Substitutions in an antibody Fv modelled against acylphosphatase

The starting design is an antibody Fv: VH: QVQLVQSGAEVKKPGASVKVSCKAFGYTFTKYFIHWVRQAPGQGLEWVGWIYPNSGVTRYAQKFQGRVTMTRDTSISTAYMELSRLRSDDTAVYYCARWDSDYGDTDKDYWGQGTMVTVSS VL: DIQMTQSPSSVSASVGDRVTIACQASQSINDFLNWYQQRPGKAPQLLIYKASNLQSGVPSRFSGSGSGTDFTLTINSLQPEDFATYYCQQLYGESMTFGGGTKLEIK

Its target is a eukaryotic acylphosphatase: MSLRAVEYEVHGIVQGVWFRAHTQDKARQLGVVGWVMNTSQGTVKGEVQGRDAAVEEMKDWLATKGSPHSVIERCEFRNERELEALEYSSFSTKRR

All structures and outcomes here are a model's predictions, plausible but untested by experiment. Binder residues carry H: (heavy) or L: (light), target residues have no prefix, and numbering is sequential along each chain.

CDR-H3 lies along the target from Gly16 to Ala21, where a loop enters a helix, and both chains surround Trp18. H:Phe33, H:Tyr52 and H:Val57 cover Ile13, while H:Trp47, H:Trp50, H:Arg59 and CDR-L3 meet His69 in another loop. CDR-L1 faces the helix around Asp25.

Problem 1. A mutant combines H:Asp100Glu, H:Asp102Glu, H:Asp105Ser and L:Asn30Tyr. H:Asp100 grazes Trp18, H:Asp102 and H:Asp105 form salt bridges with Arg20, and L:Asn30 hydrogen-bonds to Asp25. Is predicted binding preserved?

Solution. No, it is reduced, and the start remains the running best. The mutant cannot be placed reliably, so its contacts are unknown. Removing a negative charge beside Arg20 may contribute, but no single substitution can be blamed.

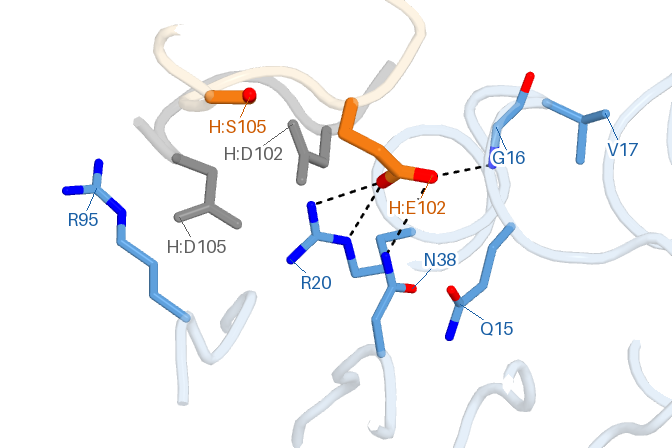
H:Asp102Glu and H:Asp105Ser near Arg20 and Arg95, with old side chains gray, new ones orange and target residues blue. In every panel, a dashed line is a polar contact in that particular model; only those that persist from model to model count as bonds in the text.

Problem 2. H:Ser101 in CDR-H3 rests against Gly16 and Trp18. Is H:Ser101Asp bad news for modelled binding?

Solution. No, predicted binding rises sharply, and this becomes the running best. The aspartate hydrogen-bonds to the backbone of Gly16, Val17 and Trp18 and forms a salt bridge with Arg20, while H:Asp102 gains one with Arg95. Backbone NH groups near the start of a helix often lack partners, which probably makes this a good seat for a carboxylate.

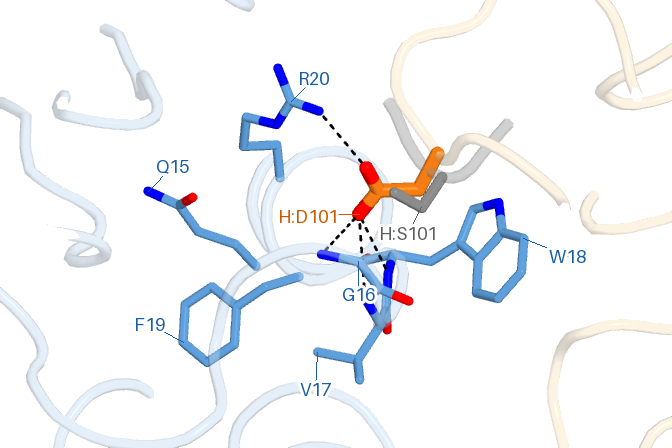
H:Ser101Asp beside the target segment from Gln15 to Arg20.

Problem 3. H:Phe33 covers Ile13, Gly16 and Val17; H:Arg59 contacts Pro68 and His69; H:Asp102 pairs with Arg20 and Arg95; and L:Asn30 bonds to Asp25. Classify the joint effect of H:Phe33Asn, H:Arg59Asn, H:Asp102Tyr and L:Asn30Lys on predicted affinity: enhancing, neutral or detrimental?

Solution. Detrimental, so none is kept. L:Lys30 gains a salt bridge with Asp25, but H:Tyr102 cannot keep those to the arginines, and H:Asn33 reaches only Gly16. The pose shifts, and H:Trp47 and H:Trp50 leave His69. The lost aromatic packing and charge pairing plausibly outweigh the new contacts.

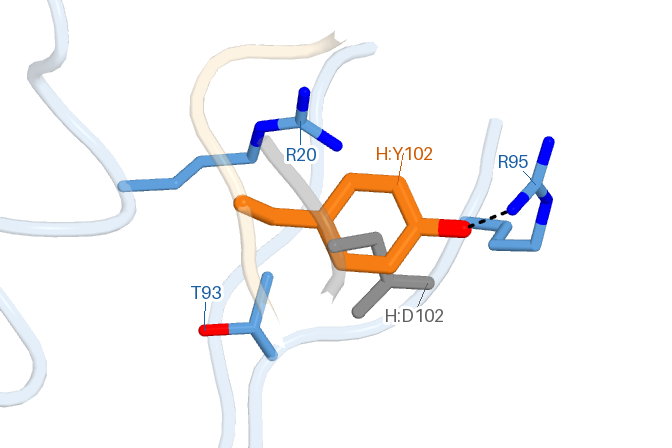
H:Asp102Tyr near Arg20, Thr93 and Arg95, with the old binder laid onto the new pose.

Problem 4. L:Asn30 in CDR-L1 leans on Asp25 and hydrogen-bonds to it. True or false: compared with the running best, L:Asn30Ser changes predicted binding very little.

Solution. True, and the running best stands. Serine keeps the hydrogen bond without the packing, suggesting that a small polar group is enough here.

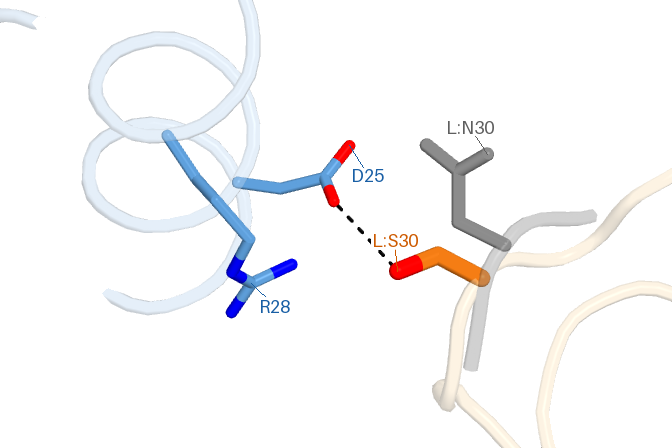
L:Asn30Ser beside Asp25 and Arg28.

Problem 5. H:Trp99 in CDR-H3 lies against Trp18. Characterise the effect of H:Trp99Glu on computed binding.

Solution. Strongly unfavourable: predicted binding suffers, and tryptophan stays. No dependable arrangement of the complex emerges. A charge replacing a large aromatic ring probably suits the surroundings of Trp18 poorly, and may also unsettle CDR-H3.

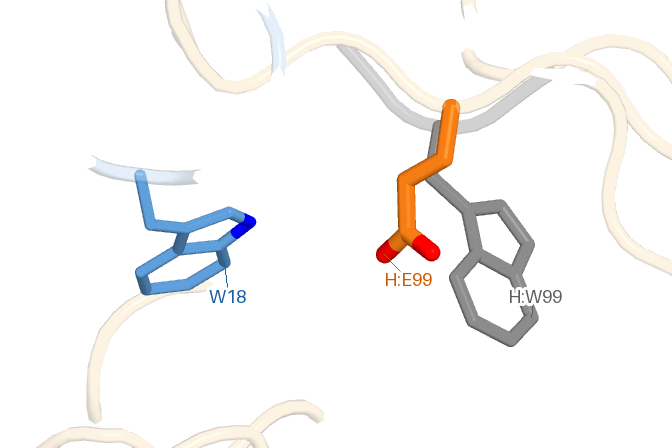
H:Trp99Glu next to Trp18.

Problem 6. L:Glu94 in CDR-L3 hydrogen-bonds to His69 through its own backbone. Is predicted binding preserved in the L:Glu94Asp mutant?

Solution. Yes, essentially preserved, though the substitution is not adopted. Aspartate makes the same bond, as seems reasonable for a contact that does not use the side chain.

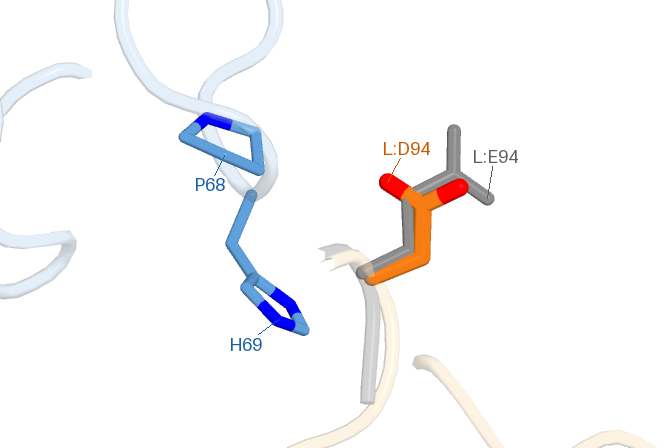
L:Glu94Asp beside Pro68 and His69.

Problem 7. H:Asp101 holds the Gly16 to Trp18 backbone and Arg20, H:Asp102 pairs with Arg20 and Arg95, L:Glu94 bonds to His69, and L:Met96 touches Trp18 and His69. Is combining H:Asp101Glu, H:Asp102Glu, L:Glu94Pro and L:Met96Leu bad news?

Solution. Yes, predicted binding suffers badly, and the mutant is dropped. The light-chain positions keep their contacts, but H:Glu101 loses the backbone bonds and salt bridge, and H:Glu102 loses Arg95. That points toward the heavy chain, although this mutant cannot separate the substitutions.

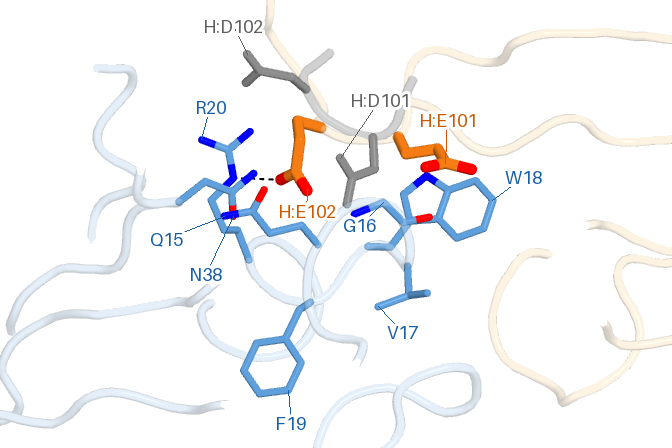
H:Asp101Glu and H:Asp102Glu along Gln15 to Arg20, with Asn38.

Problem 8. L:Leu91 in CDR-L3 sits against Trp18. Is L:Leu91Glu enhancing, neutral or detrimental for modelled affinity?

Solution. Severely detrimental, so leucine stays. The model finds no trustworthy placement. The likely cost is stripping water from a carboxylate where a nonpolar side chain had met the indole ring.

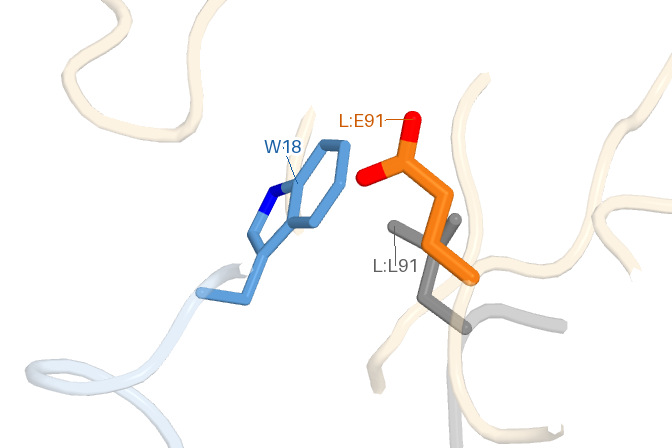
L:Leu91Glu next to Trp18.

Problem 9. H:Asp100 in CDR-H3 only brushes Trp18. True or false: H:Asp100Ile changes predicted binding very little.

Solution. False; it improves, and H:Ile100 joins H:Asp101 in the running best. Isoleucine also hardly reaches Trp18, so direct contact does not explain the gain. H:Asp102 picks up Trp18 and the Arg20 backbone, and H:Arg59 the Ser70 backbone, while H:His35, H:Trp99 and H:Asp101 lose their packing against Trp18. The loop may be settling differently.

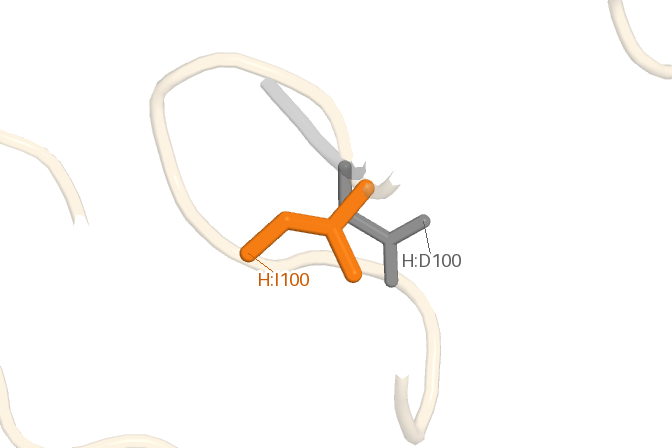
H:Asp100Ile, with no target residue close enough to be drawn.

Problem 10. H:Asp101 still bonds to the Gly16 to Trp18 backbone and pairs with Arg20. Characterise the effect of H:Asp101Glu alone.

Solution. Very unfavourable: expected binding falls steeply, and aspartate stays. Glutamate merely touches Gly16, without the hydrogen bonds or salt bridge. Since the charge is unchanged, the extra methylene probably pushes the carboxylate out of its seat.

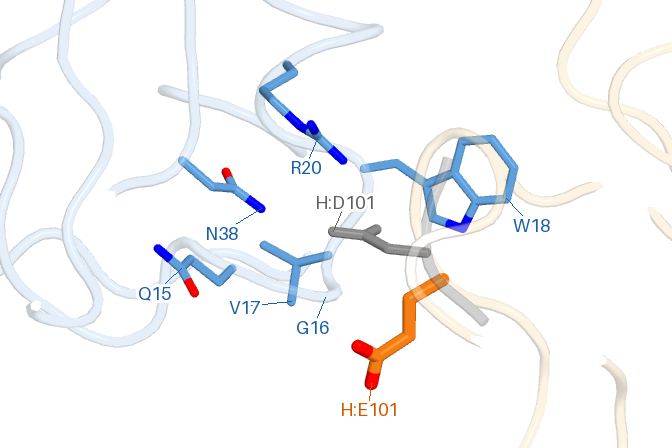
H:Asp101Glu near Gly16, Val17, Trp18 and Arg20.

Problem 11. L:Tyr92 in CDR-L3 rests on His22 in the helix. Does L:Tyr92Phe preserve computed binding?

Solution. Yes, it is about the same, and the running best keeps tyrosine. Phenylalanine meets His22 too, so the hydroxyl appears dispensable.

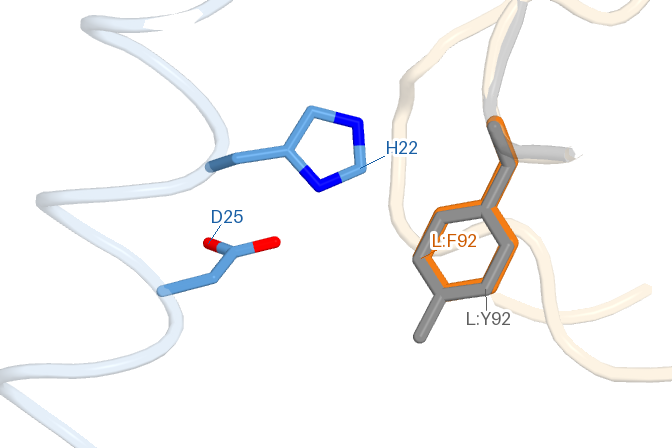
L:Tyr92Phe beside His22 and Asp25.

Problem 12. H:Ile100 grazes Trp18, H:Asp101 grips the Gly16 to Trp18 backbone, H:Asp102 contacts Trp18, Arg20 and Ala21, and L:Leu91 adjoins Trp18. Do H:Ile100Asp, H:Asp101Pro, H:Asp102Glu and L:Leu91Tyr together spell trouble?

Solution. Yes, predicted binding drops greatly, and none is kept. Without a reliable pose, the cause is uncertain. Proline removes the carboxylate and constrains the loop, tyrosine may crowd Trp18, and the earlier favourable isoleucine is gone.

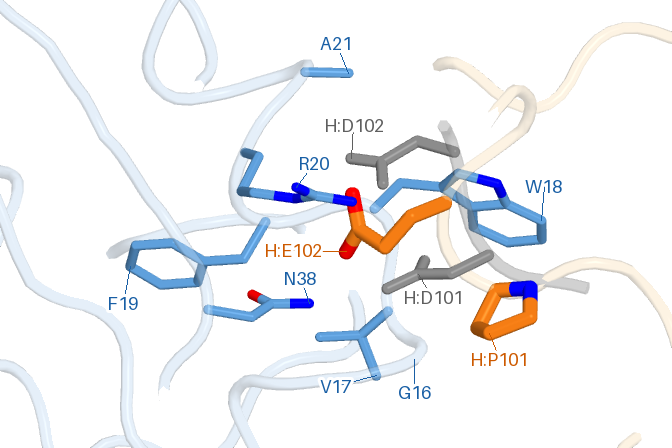
H:Asp101Pro and H:Asp102Glu along Gly16 to Ala21.

Problem 13. L:Asn30 bonds to Asp25, L:Leu33 skims Trp18, L:Gly93 skims Pro68 and His69, and the L:Glu94 backbone bonds to His69. Classify L:Asn30Ser, L:Leu33Gly, L:Gly93Ser and L:Glu94Arg together: enhancing, neutral or detrimental for predicted affinity?

Solution. Enhancing, and all four enter the running best. L:Arg94 keeps the His69 bond, lies against that residue and adds a hydrogen bond to the Pro68 backbone. L:Ser30 still bonds to Asp25, which L:Phe32 now touches. L:Ser93 remains peripheral, and L:Gly33 makes no consistent contact. Arginine's reach and hydrogen-bond donors offer a plausible explanation, but its share is not isolated.

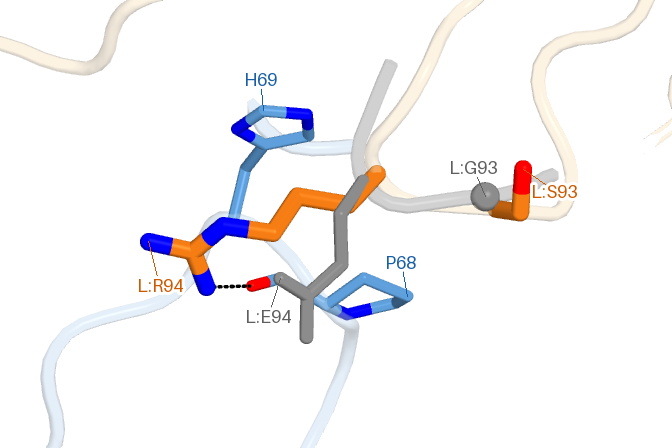
L:Glu94Arg and L:Gly93Ser beside Pro68 and His69.

Problem 14. H:Tyr103 in CDR-H3 spreads over Arg20, Ala21, Thr93 and Arg95, hydrogen-bonding to Gln24, Thr93 and, through its backbone, Arg95. True or false: H:Tyr103Glu changes modelled binding very little.

Solution. False; it deteriorates markedly, and tyrosine stays. Glutamate gains a salt bridge with Arg20 but loses Ala21 and the bonds to Gln24 and Thr93. H:Asp101 also releases the backbone of Val17 and Trp18. An extra charge pair apparently cannot replace a ring that covers this surface and may steady the loop.

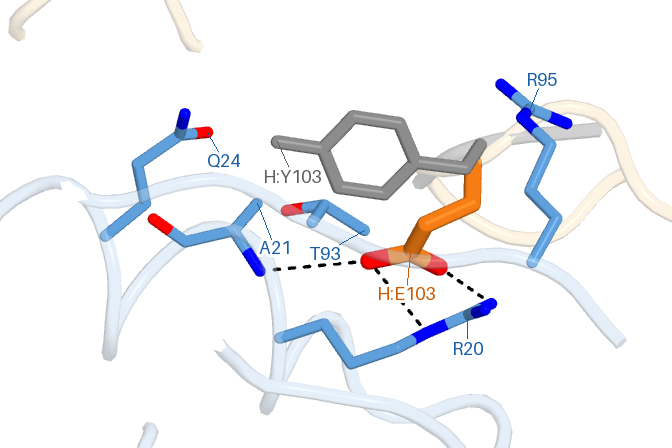
H:Tyr103Glu among Arg20, Ala21, Gln24, Thr93 and Arg95.

Problem 15. H:Asp102 in CDR-H3 touches Trp18 and Ala21, bonds to the backbone of Arg20 and Ala21, and forms a salt bridge with Arg20. Characterise the effect of H:Asp102Glu alone.

Solution. Neutral: predicted binding is essentially unaltered, and aspartate is retained. Glutamate reproduces these contacts, so this position seems to tolerate extra length. H:Asp101 loses its bonds to Gly16 and Val17, and the contacts do not explain why that costs so little.

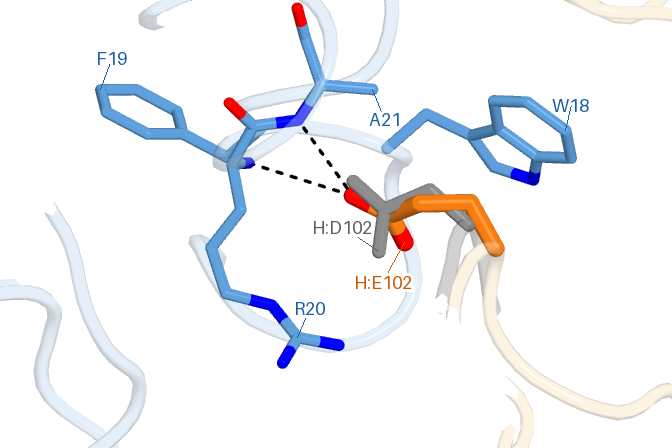
H:Asp102Glu beside Trp18, Phe19, Arg20 and Ala21.

Problem 16. In the running best, H:Asp101 engages Arg20 and the Gly16 to Trp18 backbone. Is predicted binding preserved when H:Asp101Ser restores the starting residue?

Solution. No, it is greatly reduced, so aspartate stays. Serine bonds to Gly16 and, through its own backbone, to Val17 and Trp18, but the salt bridge disappears and neighbouring contacts rearrange. A neutral hydroxyl seems a poor substitute for the carboxylate.

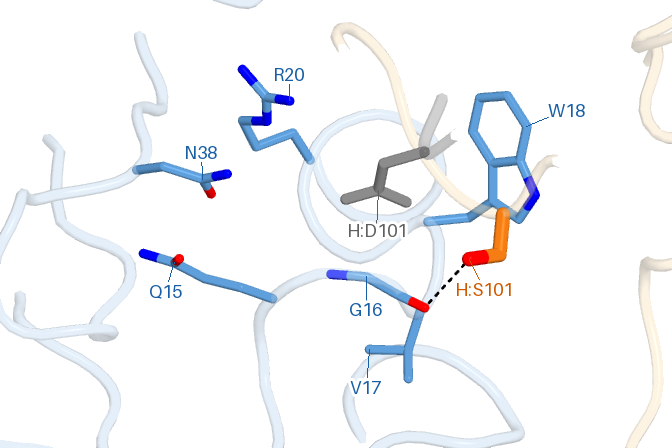
H:Asp101Ser near Gly16, Val17, Trp18 and Arg20.

The best design overall is the mutant from Problem 13, carrying H:Asp100Ile, H:Ser101Asp, L:Asn30Ser, L:Leu33Gly, L:Gly93Ser and L:Glu94Arg. Its interface is confidently modelled, and its predicted binding is far better than that of the start.

Its sequence is: VH: QVQLVQSGAEVKKPGASVKVSCKAFGYTFTKYFIHWVRQAPGQGLEWVGWIYPNSGVTRYAQKFQGRVTMTRDTSISTAYMELSRLRSDDTAVYYCARWIDDYGDTDKDYWGQGTMVTVSS VL: DIQMTQSPSSVSASVGDRVTIACQASQSISDFGNWYQQRPGKAPQLLIYKASNLQSGVPSRFSGSGSGTDFTLTINSLQPEDFATYYCQQLYSRSMTFGGGTKLEIK

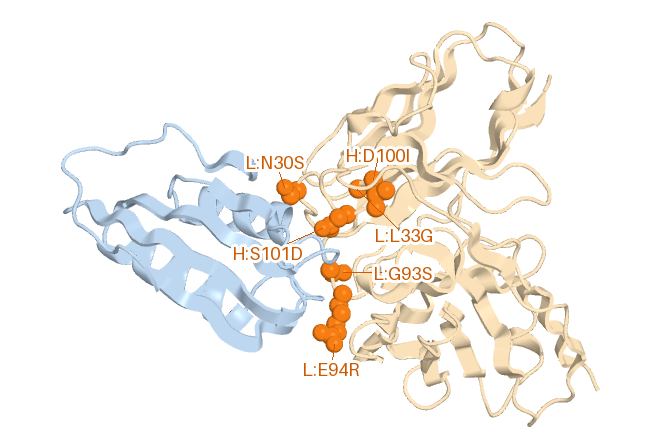
The whole final complex, with the target pale blue, the binder pale orange and side chains that differ from the start as orange spheres.

Above all, the predictions favour aspartate at H:101, facing the Gly16 to Trp18 backbone and Arg20. Both length and charge appear to matter, since glutamate and serine each fare far worse. They also favour tyrosine at H:103, tryptophan at H:99 and leucine at L:91, where glutamate is the substitution to avoid, even when it gains a salt bridge. Isoleucine is preferred to aspartate at H:100, probably for an indirect reason.

On the weaker evidence of combined substitutions, the predictions favour keeping aromatic cover on Ile13 and His69, acids near Arg20, and arginines at H:59 and L:94 reaching the Pro68 backbone. They leave room for either acid at H:102, asparagine or serine at L:30, and tyrosine or phenylalanine at L:92.